A binder for this helix-turn-helix domain-containing protein from Bacillus faces a surface of mixed character, where nonpolar side chains lie among charged ones. Covering the former is generally favorable, but stripping water from the latter carries a cost unless they gain polar partners. The binder here is a nanobody of 116 residues. All structures and outcomes that follow are computed predictions, plausible but untested by experiment.

Target sequence: MKLTAEMLPLIRACRGLSQNEFADYSGIPQARLSDIETGKISISDYYSGKLFLAIGKLKFDEKELNHIAELTELKK

Starting nanobody: EVQLVESGGGQVETGGSLRLSCQASGSTFSTMWVAWFRQRPGKEREFVATIFPSGRLITYGSSVKGRFTISRDNAKSTVYLQMNSLKPEDTAVYYCYAADRIPESWGQGTQVTVSS

This is the structural model for those sequences.
């Protein structure tokens, strides 16, 4: 399982966070987070780090992340 | 509370290999996902690899994919990072990070230096 751009809206929704709130929480500029989510830029190792740290602080576990990843596959 | 201790750092030549270990103290290791981060001189921390409790969900940073292998031994409460084909740009302090539904934990870091 990889952290994908399609997972990010679901990750933030699972904790009731808007895109702007999740951007603030993760320390990623909102414009960059929007570019990532829409596929305009890829997730760099730098941004992957910020996203995984946010995921850890928001206390996601493996079951939740697996379900989110599965949901992104169903939308295809 | 979980405490993490990294080991296995050191100096190696370009093309060499090192194996880092992150050993956890405490009873919750088997439910935690673990990640390796690194901080190169003058840079912010960046993602290296992560492994989830099942050992089946593994992600690598683009800069290390194909060269590094992460694994875990839940019986020993330890996560390993096998680093092969090392390059000077891999020189950094490597940090172990663990989290799940309990408070996150960081190790103190272990220095890896790759000489040219």
């Amino acid at each position: 399982m990889k952290l994908t751009a399609e997972m990010l809206p679901l990750i933030r929704a699972c904790r009731g966070l808007s895109q702007n709130e999740f951007a603030d929480y993760s320390g990623i500029p909102q414009a960059r987070l929007s570019d990532i989510e829409t596929g305009k830029i890829s997730i760099s190792d730098y941004y992957s780090g910020k996203l995984f740290l946010a995921i850890g602080k928001l206390k996601f576990d493996e079951k939740e992340l697996n379900h989110i990843a599965e949901l992104t596959e169903l939308k295809k | 509370e979980v405490q993490l201790v990294e080991s296995g750092g050191g100096q190696v030549e370009t093309g060499g290999s090192l194996r880092l270990s992150c050993q956890a103290s405490g009873s919750t290791f088997s439910t935690m996902w673990v990640a390796w981060f690194r901080q190169r001189p003058g840079k912010e921390r960046e993602f290296v690899a992560t492994i989830f409790p099942s050992g089946r969900l593994i992600t690598y940073g683009s800069s290390v994919k194909g060269r590094f292998t992460i694994s875990r031994d839940n019986a020993k409460s330890t996560v390993y990072l096998q680093m092969n084909s090392l390059k000077p740009e891999d020189t950094a302090v490597y940090y172990c990070y663990a989290a799940d539904r309990i408070p996150e934990s960081w190790g103190q870091g272990t220095q890896v230096t790759v000489s040219s």

Numbering is sequential along each chain and follows no antibody convention. In the starting design, the first running best, framework residues Phe37, Phe47 and Trp106 cover a helical patch around target Gly49, Phe52 and Leu53. The framework also hydrogen-bonds to target Asp45 and Tyr46. Among the binding loops, CDR1 and CDR3 reach the same helix, while CDR2 lies against target Met1, Glu62 and Leu65. Both chains happen to have a Phe52.

The first design, F52M+L57M+D100H, alters two loops. In CDR2, binder Phe52 rests against target Glu62 and Leu65, and Leu57 against target Met1 and Glu62; Asp100 in CDR3 grazes target Gly56 and Lys59. Relative to the running best, the changes are predicted to make a far poorer binder. No reliable placement on the target emerges. Loss of the aromatic ring may contribute, but the three effects cannot be separated.

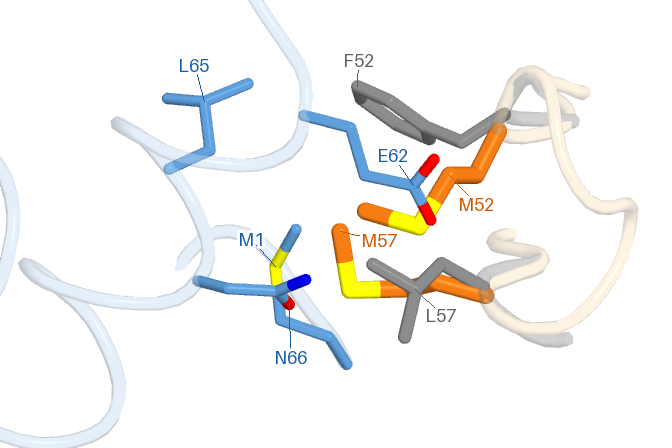
L57M and F52M overlaid on the earlier pose, with old side chains gray, new ones orange, and target Met1, Glu62, Leu65 and Asn66 blue. Each close-up shows one of several predicted models, with close polar atoms joined by dashes; the discussion ignores those that don't recur across predictions.

T50S+L57P+Y97L replaces binder Leu57 along with Thr50 of CDR2, which touches target Phe52, and Tyr97 of CDR3, which touches target Leu53. Put simply, this binder is expected to stick much less tightly. Its bound position is uncertain. Two smaller side chains could leave the nonpolar patch poorly covered, and proline could distort CDR2.

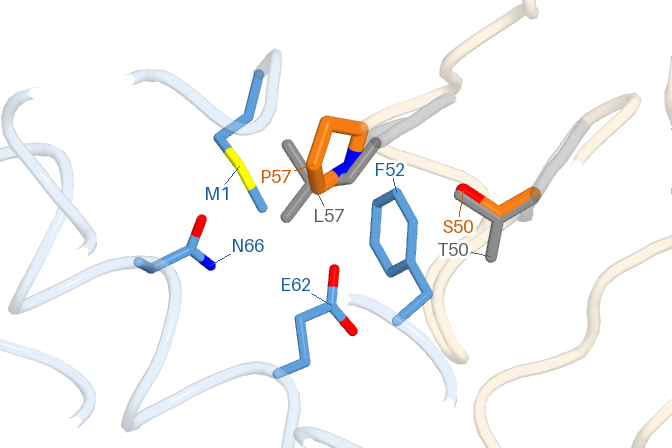
L57P and T50S overlaid on the earlier pose, near target Met1, Phe52, Glu62 and Asn66.

S54A removes the hydroxyl from a CDR2 serine that hydrogen-bonds to target Glu62 through both side chain and backbone. The change leaves the modelled hold about as it was, and the starting design stays. Ala54 keeps the backbone bond, which suggests that the hydroxyl gains little by exchanging water for the carboxylate.

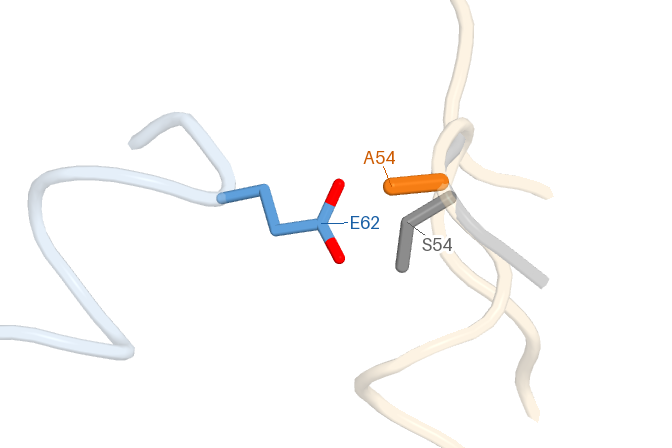
S54A beside target Glu62.

L57H puts histidine in place of the CDR2 leucine lying against target Met1 and Glu62. In comparison to the running best, this design shows a predicted gain in affinity, and it takes over. His57 still touches Met1 and adds a hydrogen bond to Glu62. Imidazole probably suits this boundary because it offers a flat face to the methionine and a polar edge to the acid.

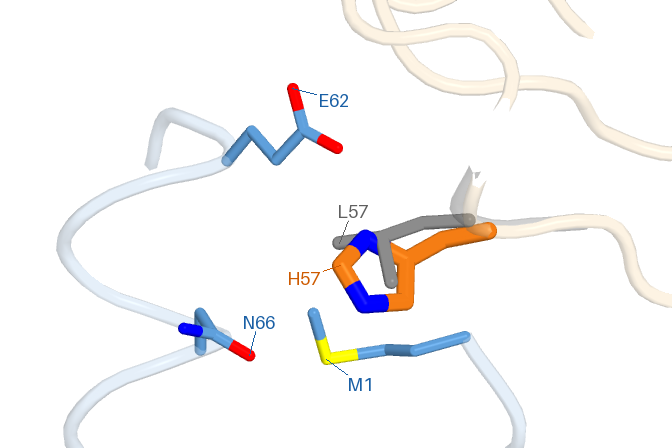
L57H with target Met1, Glu62 and Asn66.

W33G+F52L+H57G replaces the new histidine and two other binder rings. Trp33 of CDR1 covers target Phe52, Ile55 and Gly56 and hydrogen-bonds to the backbone of target Phe60; binder Phe52 now meets target Phe52, Glu62 and Leu65. Under these changes, computed affinity moves sharply downward. No dependable complex is found, plausibly because so much contact surface disappears while the glycines loosen the loops.

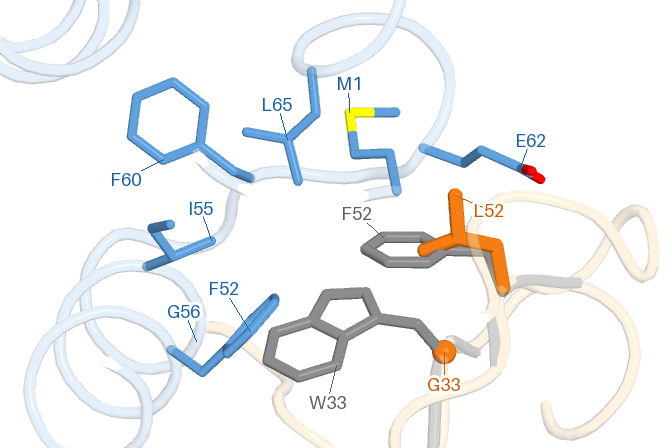
W33G and F52L overlaid on the earlier pose, with target residues including Phe52, Ile55, Gly56 and Leu65.

F52Y+S54P adds a hydroxyl to that same binder phenylalanine and replaces the serine bonded to target Glu62. Relative to the running best, the pair makes a much poorer binder in the prediction, with no trustworthy bound arrangement. Proline lacks the backbone NH that alanine retains, so it may forfeit the bond to Glu62, although crowding by tyrosine could also be responsible.

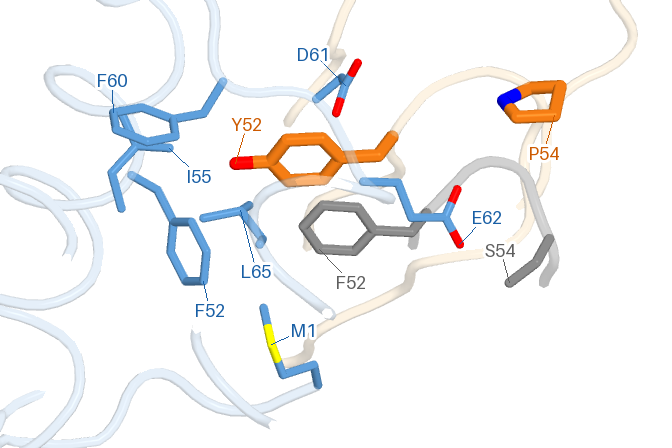
F52Y and S54P amid target residues including Phe52, Phe60, Glu62 and Leu65.

P103E changes a CDR3 proline that has no lasting contact with the target. The binder is predicted to stick more tightly, and the change joins L57H in the running best. Glu103 only brushes target Lys59, but binder Tyr97 and Ala99 now settle against target Gly56, while binder Arg101 loses its salt bridge to target Asp61. Releasing the proline's constraint may let the loop seat better, perhaps helped by attraction to the lysine.

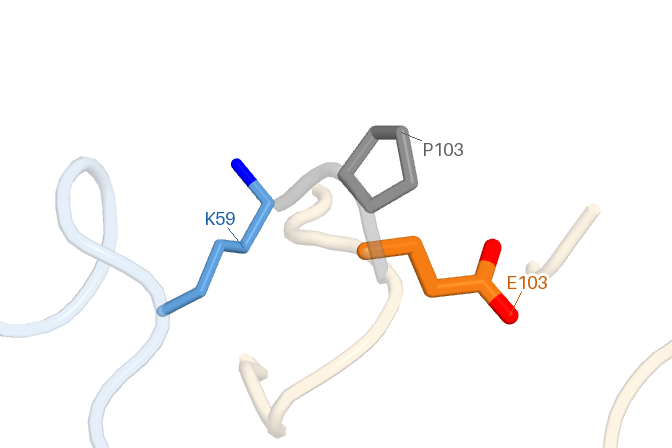
P103E near target Lys59.

F52W+R101E enlarges binder Phe52, now bordered by target Met1, Phe52, Glu62 and Leu65, and reverses the charge of CDR3 Arg101, which leans on target Asp61. The changes leave the modelled hold far looser. Trp52 touches target Asp61, Glu62 and Leu65 but no longer Met1 or Phe52, and binder Trp33 loses its hydrogen bond. Glu101 brings negative charge close to Asp61. Repulsion and an oversized ring are both reasonable explanations.

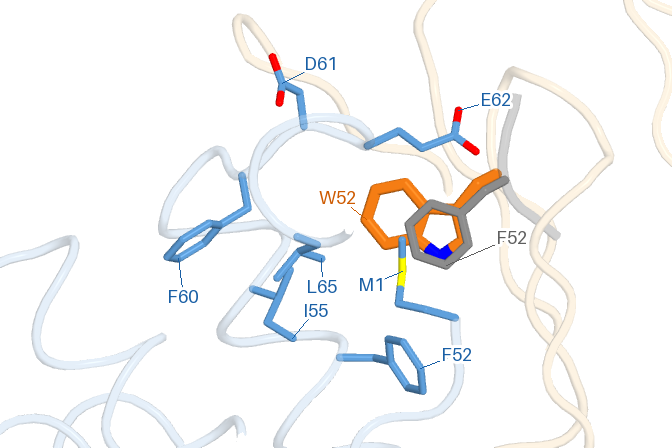
F52W with target residues including Met1, Phe52, Asp61, Glu62 and Leu65.

P53Y+Y97V changes CDR2 Pro53, which abuts target Glu62, and binder Tyr97, which spans target Leu53 and Gly56. In comparison to the running best, the design shows a large loss of predicted affinity. Its position on the target is unresolved. Proline may be shaping CDR2, and valine may be too short to replace the ring.

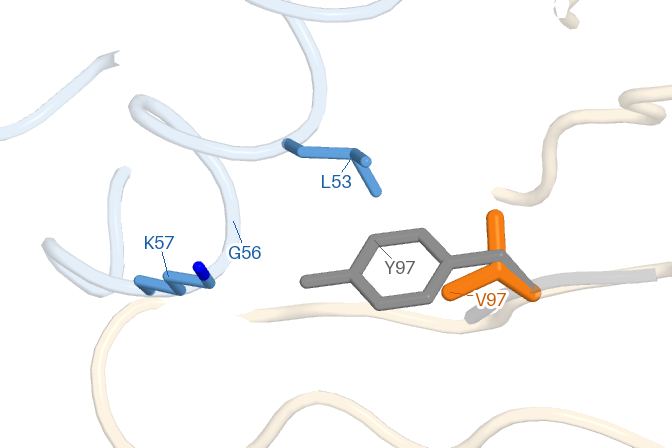
Y97V overlaid on the earlier pose, beside target Leu53, Gly56 and Lys57.

H57L+A99T+E103P restores two starting residues and enlarges binder Ala99, which sits against target Gly56. The outgoing His57 contacts target Met1 and Glu62, and Glu103 skims target Lys59. Under these changes, computed affinity moves steeply downward. Leu57 touches target Glu62 and Asn66 without the hydrogen bond, and binder Thr99 and Tyr97 lack close contact with Gly56. Undoing two favorable changes probably explains much of the loss, which the returning salt bridge from binder Arg101 to target Asp61 does not offset.

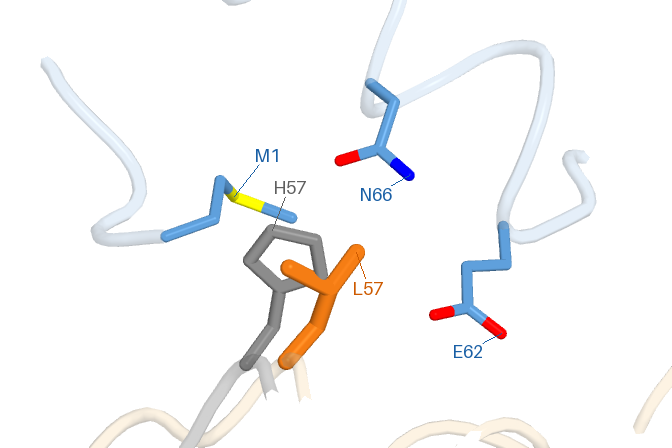
H57L with target Met1, Glu62 and Asn66.

T50I+R101K changes the binder threonine on target Phe52 and the arginine on target Asp61. Relative to the running best, the pair is predicted to make a better binder, and both changes are carried forward. Each new residue keeps the same partner. Binder Glu46 gains contact with target Asp45, while binder Trp33 and Phe52 lose theirs with target Phe52. Isoleucine may be a better nonpolar match for that ring, though its share is not isolated from the lysine's.

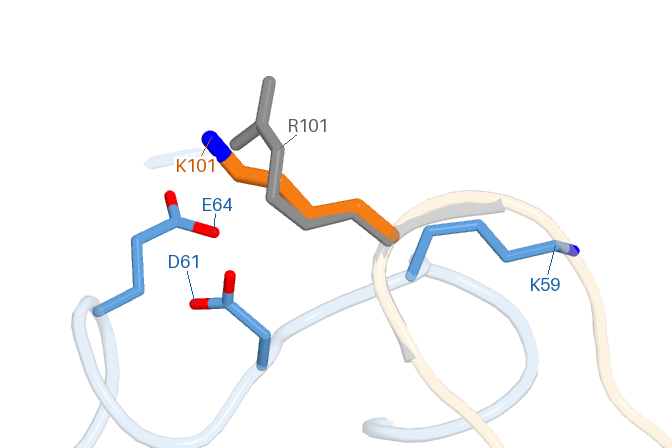
R101K near target Lys59, Asp61 and Glu64.

R56I replaces a CDR2 arginine that makes no persistent contact. Put simply, the binder is expected to stick about as before, and the change is not kept. Ile56 also stays clear of the target, which probably explains why losing a charge matters so little.

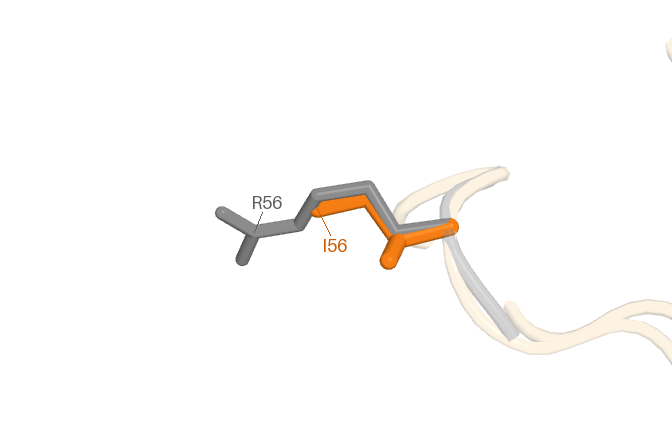
R56I, with no target residue near enough to draw.

I102V shortens a CDR3 side chain in glancing contact with target Lys59. It leaves the modelled hold essentially as it was, so the running best stands. Val102 makes the same faint contact, suggesting that the extra carbon contributes little.

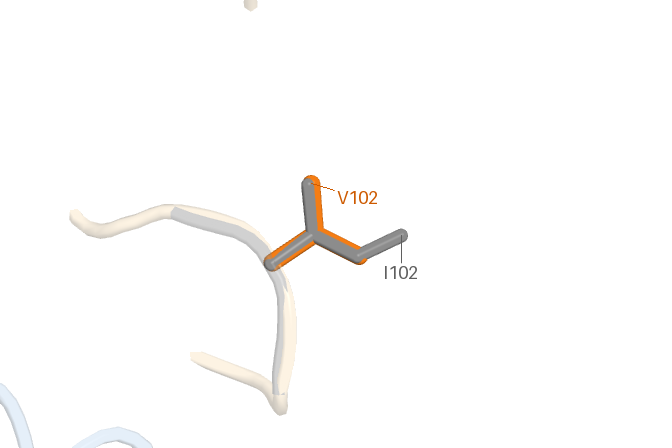
I102V, with no target residue within drawing range.

Y97G+A99G strips the side chains from binder Tyr97, on target Leu53 and Gly56, and binder Ala99, also on Gly56. Compared with the running best, this design shows a large predicted loss of affinity. Gly97 has no stable contact, Gly99 hardly reaches the helix, and binder Trp33 loses its hydrogen bond. New contacts, including a salt bridge from binder Asp100 to target Lys59, do not compensate. Reduced coverage and a more flexible loop are likely causes.

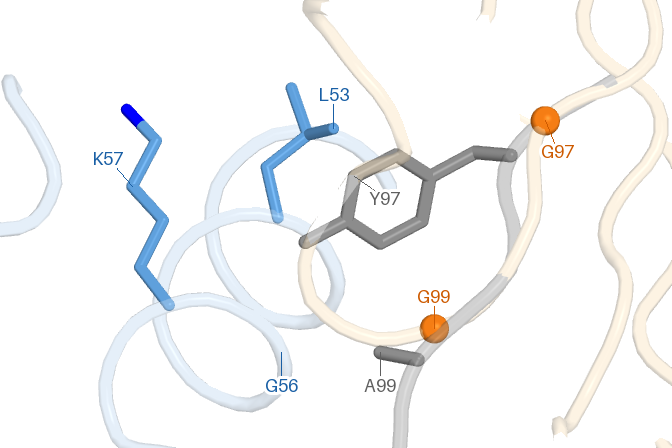
Y97G and A99G opposite target Leu53, Gly56 and Lys57.

S54M+H57V+E103D replaces the binder serine and histidine that hydrogen-bond to target Glu62 and shortens the glutamate near target Lys59. Under these changes, computed affinity moves far downward. Met54 scarcely touches Glu62, Val57 retains only the contact with target Met1, and Asp103 remains peripheral. Since the serine hydroxyl alone appears dispensable, the likelier costs are the lost backbone and histidine bonds to Glu62.

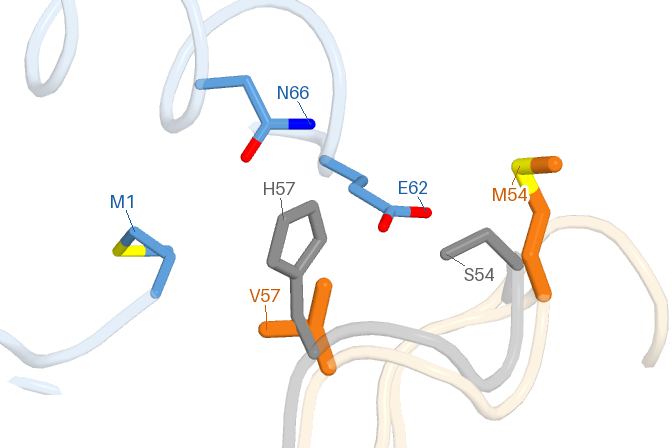
H57V and S54M with target Met1, Glu62 and Asn66.

F52V+P53L changes neighbors in CDR2: the phenylalanine touching target Met1, Glu62 and Leu65, and the proline beside Glu62. Relative to the running best, the pair is predicted to make a far poorer binder. Val52 reaches only Glu62, and although Leu53 gains a backbone hydrogen bond to that acid, binder His57 loses its own. The smaller side chain probably leaves nonpolar surface uncovered, and removing proline may shift the loop.

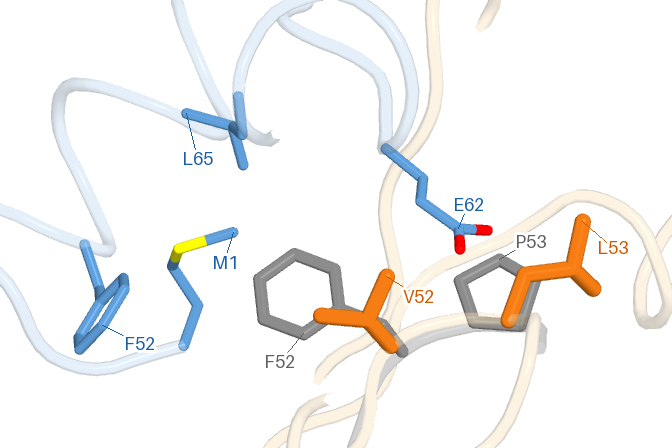
F52V and P53L with target Met1, Phe52, Glu62 and Leu65.

Y97F+A99S+D100N makes small changes in CDR3, where Tyr97 covers target Leu53 and Gly56, Ala99 meets Gly56, and Asp100 grazes target Lys59 and Phe60. This binder is expected to stick more tightly and becomes the running best. Phe97 stays on Leu53, while Ser99 and Asn100 touch the target only lightly. Elsewhere, binder His57 gains contact with target Glu62 and Asn66, binder Trp33 and Phe52 lose some contacts, and binder Lys101 nears the like-charged target Arg15. These mixed shifts do not clearly explain the gain or single out one change.

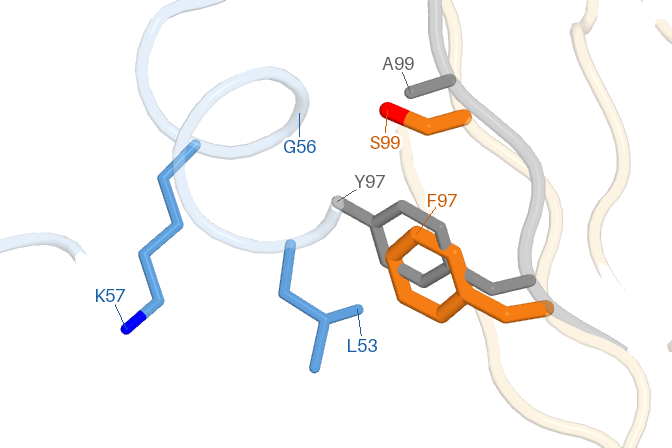
Y97F and A99S opposite target Leu53, Gly56 and Lys57.

F52D substitutes aspartate for the binder ring resting on target Glu62 and Leu65. It leaves the predicted hold far looser than that of the running best, and no convincing complex forms in the model. Here the effect belongs to position 52 alone. Aspartate probably both sacrifices nonpolar contact with Leu65 and repels Glu62.

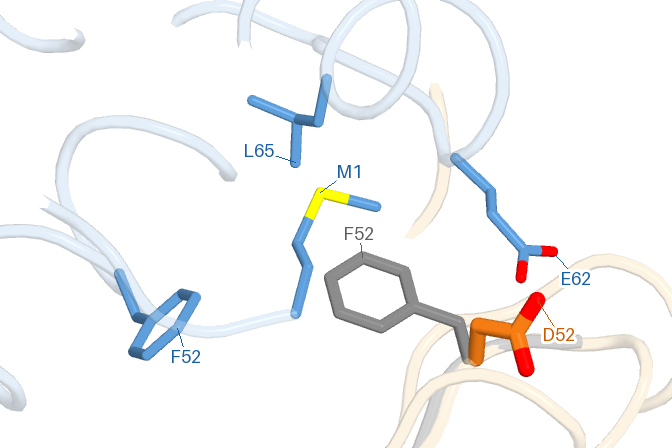
F52D overlaid on the earlier pose, with target Met1, Phe52, Glu62 and Leu65.

The best design overall carries T50I+L57H+Y97F+A99S+D100N+R101K+P103E. It is predicted to bind far better than the start, and its interface is modelled with confidence.

Final sequence: EVQLVESGGGQVETGGSLRLSCQASGSTFSTMWVAWFRQRPGKEREFVAIIFPSGRHITYGSSVKGRFTISRDNAKSTVYLQMNSLKPEDTAVYYCFASNKIEESWGQGTQVTVSS

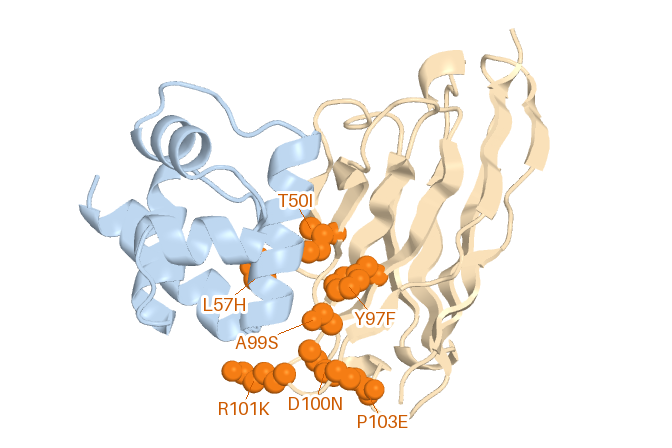
The final complex, with the target pale blue, the binder pale orange, and side chains that differ from the start as orange spheres.

For this target, the predictions favor nonpolar cover along the helix from Gly49 to Gly56, supplied by binder Trp33, Phe37, Phe47, Ile50, Phe97 and Trp106. Either tyrosine or phenylalanine serves at binder position 97. Phenylalanine is favored at binder position 52, against target Leu65: every design replacing it fares much worse, although only aspartate is tried alone.

The target's acids appear to want hydrogen-bond partners. Target Glu62 is served by binder His57, which in the final design also bonds to target Asn66, and by the backbone at binder position 54, where serine or alanine fits. Binder Phe47, Ser62 and Ser63 bond to target Asp45, Glu44 to target Tyr46, and Thr59 to the target's amino-terminal backbone, though no design tests these. In CDR3, glutamate is favored over proline at 103, and Lys101 ends up paired with target Glu64. Binder positions 56 and 102 tolerate the changes tried. The predictions argue against facing the target's acids with new acids, trading interface rings for small side chains, and adding or removing proline in CDR2, with the caution that most of this evidence comes from combined changes.